# Editing a minibinder against a Bacillaceae helix-turn-helix regulator

The target is a helix-turn-helix transcriptional regulator from Bacillaceae, and the sequence used here may be just one domain of it. The site is largely helical, with leucine, isoleucine and tryptophan side chains flanked by charged residues.

Target sequence: MPVYQDIFCIYQENIWKGIISLLWNILVGDKYMKKLRSNIGWLIDRSKYDREYFRKRYDKSANTISSWCTGKNYPSAPILWDLATLLEVKVEELYSFEEE

Starting binder, 93 residues: PSAEEEFEEIAREAKTSFEFLARFLMVLMEHIETDEQFIRYARYVLRNRDRYLGFFKEREGQDPEANRKYYQLFIILLEAFEMELAQLGVSVN

This is the structural model for those sequences.
Amino acid sequence: MPVYQDIFCIYQENIWKGIISLLWNILVGDKYMKKLRSNIGWLIDRSKYDREYFRKRYDKSANTISSWCTGKNYPSAPILWDLATLLEVKVEELYSFEEE
Amino acid sequence: PSAEEEFEEIAREAKTSFEFLARFLMVLMEHIETDEQFIRYARYVLRNRDRYLGFFKEREGQDPEANRKYYQLFIILLEAFEMELAQLGVSVN
Repeated sequence: MPVYQDIFCIYQENIWKGIISLLWNILVGDKYMKKLRSNIGWLIDRSKYDREYFRKRYDKSANTISSWCTGKNYPSAPILWDLATLLEVKVEELYSFEEE
Repeated sequence: PSAEEEFEEIAREAKTSFEFLARFLMVLMEHIETDEQFIRYARYVLRNRDRYLGFFKEREGQDPEANRKYYQLFIILLEAFEMELAQLGVSVN
């Protein structure tokens, strides 16, 4: 489990980031998570990157990236931080709570 | 806008405890990159804890099982902020 040990060591220096990540991971499984509309898809599409870039960067399947873009699934908090940074938006701009 | 302004917007506009907590976490993710920012915003949140906990109490009856979960998750966040401020040698005041 060396990969998990390396990740855990990084989070030990920033306890609040670890707690926020844990709480976000719990919310990802919540029944009301479907109330979020994902902006990830169109934000990637207007950026200098494409979806394949992020698939390779995060070592995920194309289906996983597509699920983030459509809002069928949700990235972890560390991935949200990285997405927001690369896409030059605020974390809260990755999702909307507005009605259709 | 500052994180304080965004917390107040959430407290004013969120319709459910789920929305409150989810938006609160996203604002924290957005605004805290350094220990100095953490100290500033953790202090603000802890100083306003009764008011934010009141948000959850007002909505306890809407979906009691879910709202108990969101309330407990927010308490965990507050306790983590208290622990980390203490580790940094800083008081809430």

At the outset, binder helices 2 and 4 cover a hydrophobic stretch of the target that includes W16, I19, I20, L23, W24 and L27. Nearby, target D30, K31, K90 and E99 form salt bridges with the binder.

Every structure and outcome here is a computed prediction, with no binding measured. Each mutant is built on, and compared with, the best design so far, called the reference.

## E30I

Here is the call for E30I: predicted binding is sharply down. Binder E30, in helix 2, rests against target K90 and close to the like charge of target E92. Isoleucine removes that repulsion and adds contact with target V91, which sounds helpful. Elsewhere, though, binder M26 leaves target F97 and binder D63 loses its salt bridge to target K31. Such losses may outweigh any local relief.

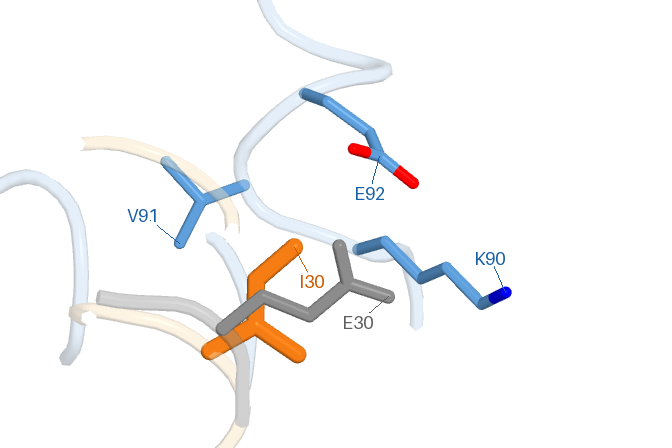
E30I beside target K90, V91 and E92, with the old side chain gray, the new one orange and target residues blue. Only one of the repeated predictions is pictured each time, with dashes for its possible hydrogen bonds; only those that persist from model to model count as bonds in the text.

## R23M/L25A/E30R

With R23M/L25A/E30R, modelled target engagement is greatly reduced. All three edits lie in helix 2. Binder M23 still lies against target F97, and R30 forms a salt bridge with target E92, though it approaches the positive charge of target K90. Shrinking binder L25 to alanine keeps target L23 but gives up L27. Thinner hydrophobic packing is a plausible cause, but the edits' effects cannot be separated.

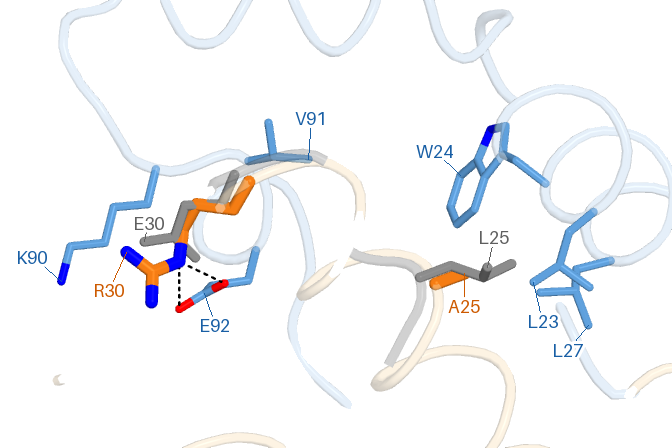
E30R and L25A with target L23, W24, L27, K90, V91 and E92.

## L73I

In the L73I mutant, predicted recognition of the target is much poorer. Binder L73, in helix 4, touches target L23 and I26, while isoleucine reaches only L23. Binder L25 also slips off target L27. Isoleucine is just as large as leucine but branches closer to the backbone, so shape appears to matter here.

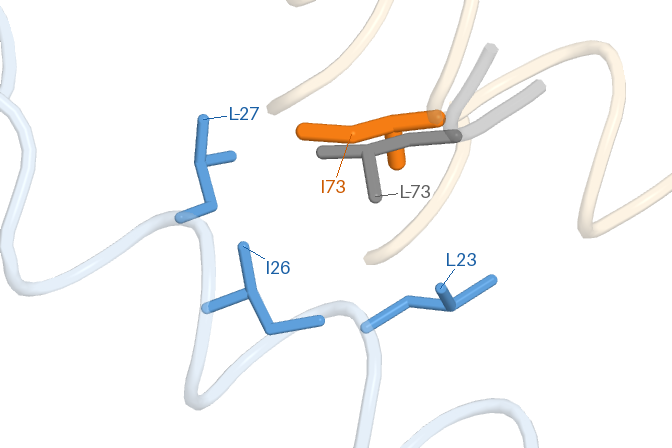
L73I with target L23, I26 and L27.

## P1D/D35L/A80F

If you make P1D/D35L/A80F, expected binding drops steeply. In the reference, binder P1 at the chain's start grazes target K90, D35 in helix 3 grazes target W16, and A80 in helix 4 sits against target I19. The mutant cannot be placed reliably on the target, so its contacts are unknown. Phenylalanine might be too bulky for alanine's place, but the other edits could also be responsible.

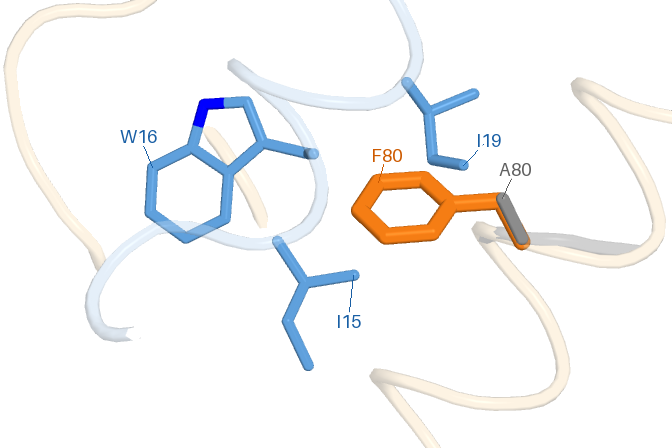
A80F, with the mutant laid onto the reference pose, near target I15, W16 and I19.

## E33K

E33K is a predicted gain for binding. Binder E33, in the loop after helix 2, has no stable contact with the target, and lysine only brushes target K17. Binder M29 picks up target L80, while binder L25 loses target L27. These small changes do not explain why reversing the charge helps. E33K is carried forward in the new reference.

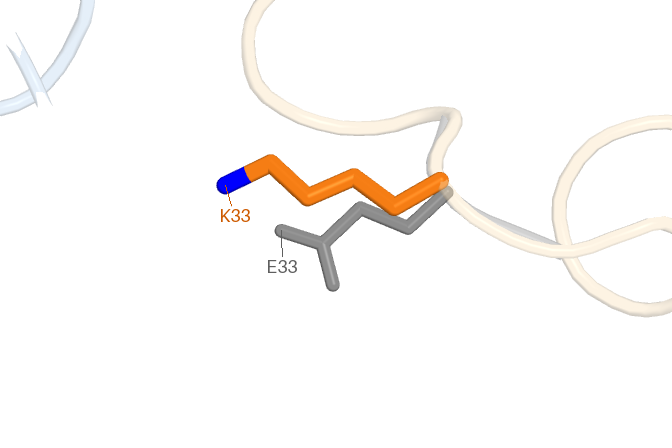
E33K, with no target residue close enough to be drawn.

## Y70W

The call for Y70W is that computed binding falls a long way. Binder Y70, in helix 4, lies against target L27, D30 and Y32 and hydrogen-bonds to D30. Tryptophan keeps those neighbours but loses the bond, and the salt bridge from binder D63 to target K31 also goes. New contacts elsewhere, including a hydrogen bond from binder D35 to target W16, do not compensate. Tyrosine's hydroxyl probably suits this polar edge of the site.

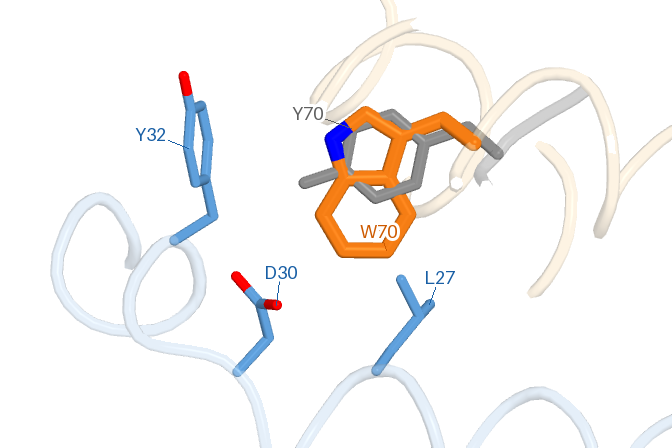
Y70W with target L27, D30 and Y32.

## E6F

With E6F, predicted target engagement is reduced relative to the reference. Binder E6, in helix 1, forms a salt bridge with target K90 despite the nearby negative charge of target E92. Phenylalanine only skims both residues. It seems to surrender a useful charge pair without finding a hydrophobic surface in return.

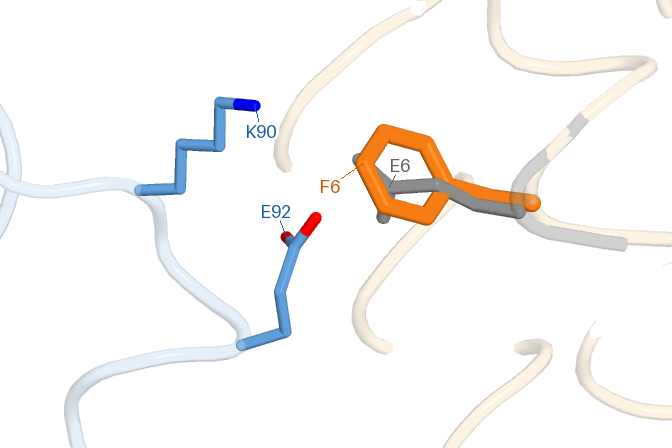
E6F with target K90 and E92.

## A22E/Y41I/Y71Q

In the A22E/Y41I/Y71Q mutant, modelled recognition of the target is better. Binder A22, in helix 2, touches target F97. The longer glutamate instead lies against target W24 and forms a salt bridge with target K31, using both its carbon stem and its charged tip. Binder positions 41 (helix 3) and 71 (helix 4) make no lasting target contact before or after.

The binder also shifts on the target. Its L25 gains target W24 and its K69 gains target Y74, while its E6 loses the salt bridge to target K90. E22 is a tempting explanation, but the other edits could alter how the helices sit, and none is tested alone. All three join E33K in the new reference.

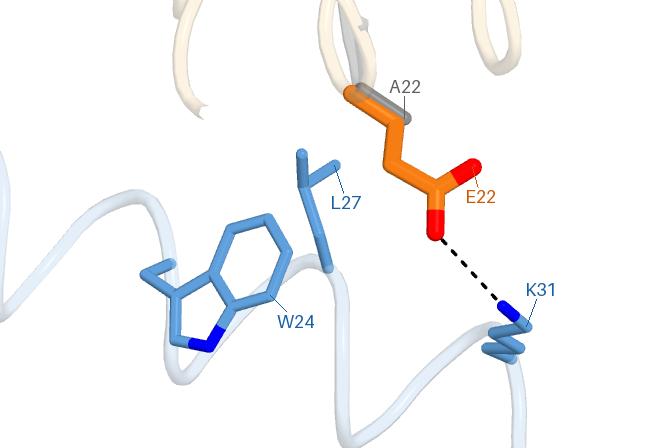
A22E, with the old binder laid onto the new pose, near target W24, L27 and K31.

## E30P/F38Y/L77K

Make E30P/F38Y/L77K, and predicted binding goes down. Binder position 30 is now off the interface, with either side chain. Binder Y38, in helix 3, retains target W16, and K77, in helix 4, retains target I20 and L23. Elsewhere, binder I76 loses target L80 and binder F81 loses target W16. A charge against hydrophobic residues could be costly, as could a proline in helix 2, but this mutant cannot distinguish them.

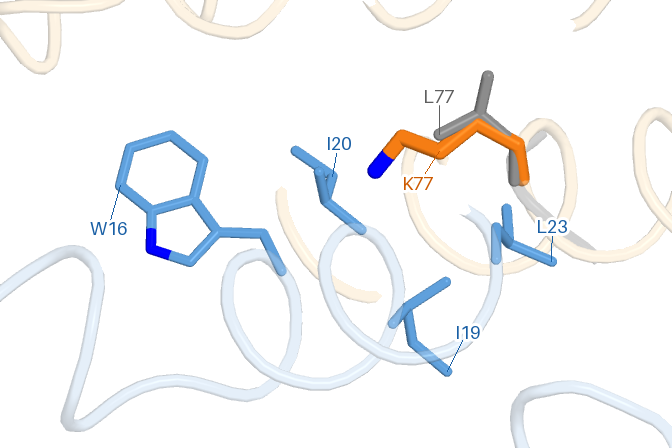
L77K with target W16, I19, I20 and L23.

## E22G/K69R/I76D

The computed effect of E22G/K69R/I76D is reduced target engagement. Glycine at binder position 22 gives up target W24 and the K31 salt bridge. In helix 4, R69 keeps the bridge to target D30 but loses target Y74, and D76 abandons isoleucine's contacts with target A77 and L80. The binder shifts, and its Q72 loses hydrogen bonds to target N73 and Y74. Any of the three edits may contribute.

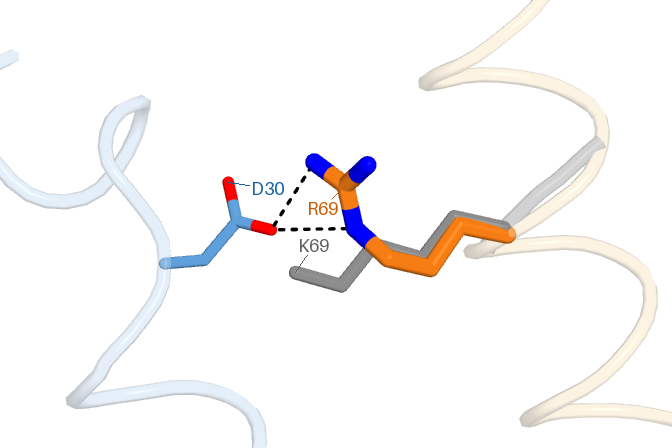
K69R, with the old binder laid onto the new pose, beside target D30.

## E84M

E84M is predicted to be roughly binding-neutral. Binder E84, in helix 4, rests on target W16 and hydrogen-bonds to target N14 and the backbone of I15 and W16. Methionine trades those bonds for nonpolar contact with I15 and W16. The bonds may be worth little overall, perhaps because water can satisfy the same groups. The reference keeps E84.

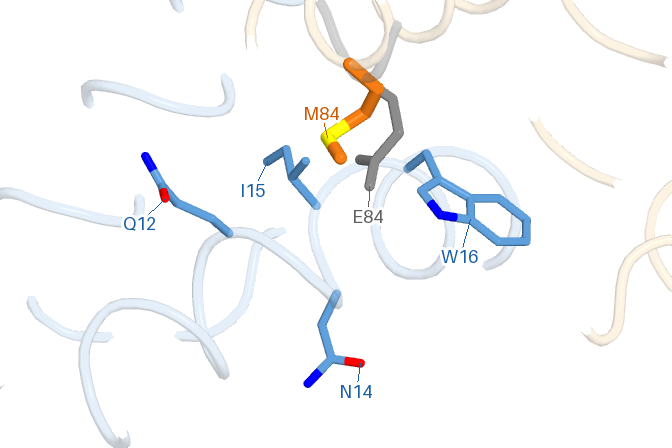
E84M with target Q12, N14, I15 and W16.

## E79D

Here is the call for E79D: expected binding is far lower. Binder E79, in helix 4, hydrogen-bonds to the backbone of target A77 and lies against target P78. Aspartate has the same charge but is one carbon shorter, and it scarcely reaches A77. Binder E84 also loses its bond to the target W16 backbone. Reach, more than charge alone, appears to count here.

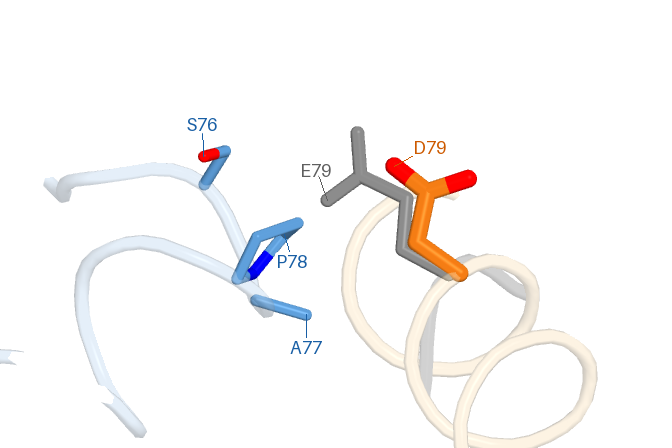
E79D with target S76, A77 and P78.

## E84G

With E84G, modelled target engagement is comparable to the reference, which stays unchanged. Glycine drops the hydrogen bonds to target N14, I15 and W16, leaving only glancing contact with the last two. Together with E84M, this suggests that binder position 84 contributes little, however well connected its glutamate looks.

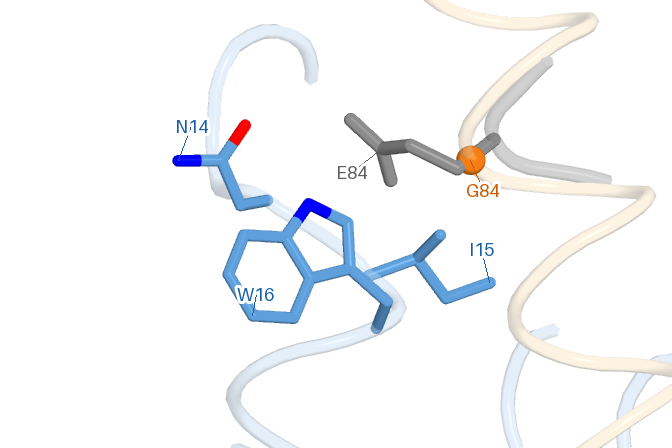
E84G with target N14, I15 and W16.

## L25M

In the L25M mutant, predicted recognition is about the same. Binder L25 nestles among target L23, W24 and L27. Methionine keeps these and adds target I20, while binder L28 loses I20. A flexible hydrophobic side chain of similar size seems to redistribute the packing without improving it, and the reference keeps leucine.

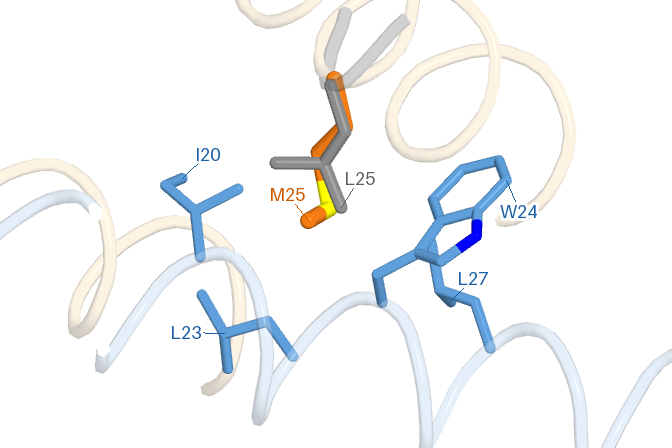
L25M with target I20, L23, W24 and L27.

## F81L

If you make F81L, computed binding falls sharply. Binder F81, in helix 4, rests against target W16, whereas the leucine mutant has no dependable placement on the target. Lost aromatic packing is an incomplete explanation, since E84G loses the same contact at no evident cost. The ring may also support the binder's own structure.

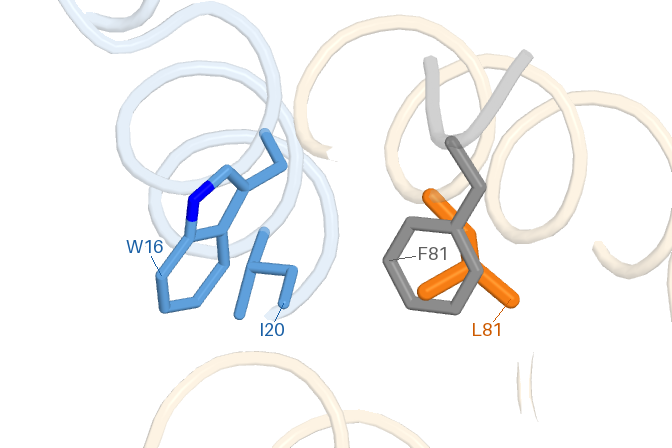
F81L, with the mutant laid onto the reference pose, near target W16 and I20.

## I76V

I76V is a large predicted loss for binding. Binder I76 touches target A77 and L80. Valine is only one carbon smaller, yet no trustworthy bound arrangement emerges. The position may need isoleucine's hydrophobic bulk, which would also fit the mutant containing I76D. The contacts do not explain the size of the drop, as both E84 mutants tolerate losing the contact with target L80.

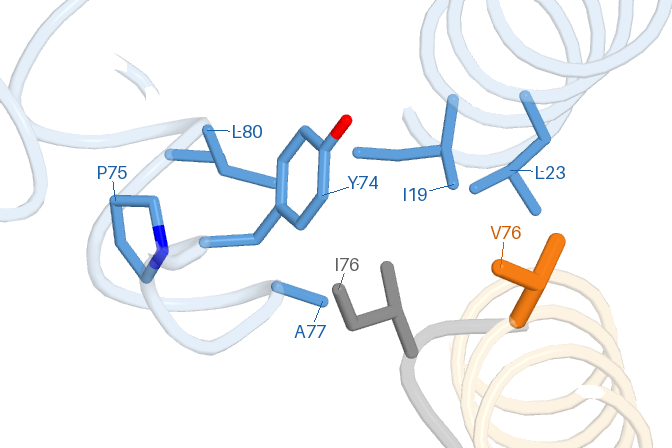
I76V, with the mutant laid onto the reference pose, near target I19, L23, Y74, P75, A77 and L80.

## The final design: A22E/E33K/Y41I/Y71Q

The best design carries A22E/E33K/Y41I/Y71Q. It is predicted to bind far better than the start, and its interface is modelled with confidence.

Final sequence: PSAEEEFEEIAREAKTSFEFLERFLMVLMEHIKTDEQFIRIARYVLRNRDRYLGFFKEREGQDPEANRKYQQLFIILLEAFEMELAQLGVSVN

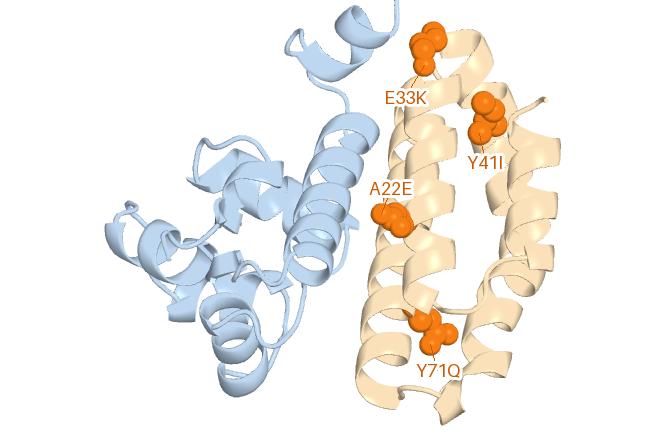
The final complex, with the target pale blue, the binder pale orange and side chains that differ from the start as orange spheres.

## What this target wants

The predictions favor well-fitted hydrophobic side chains over the target stretch from W16 to L27, supplied by binder L21, L25, M26, L28 and M29 in helix 2 and L73, L77, A80 and F81 in helix 4. They prefer leucine at binder position 73, phenylalanine at 81, and isoleucine at 76, which faces target A77 and L80. Position 25 accepts leucine or methionine, and position 84 tolerates even glycine.

Around that core, they favor polar groups with enough reach: binder Y70 to target D30, and binder E79 to the target A77 backbone. The best design also pairs binder K69 with target D30 and binder E22 with target K31, though E22 is supported only alongside I41 and Q71. Binder K33 is favored for reasons the contacts leave unclear.

The predictions argue against shortening binder residues 76, 79 or 81, changing the branching at 73, or enlarging the ring at 70. Less certainly, since the evidence comes from combined edits, they discourage charges at 76 and 77, alanine at 25 and bulk at 80. On this surface, even a conservative edit can carry a large predicted cost.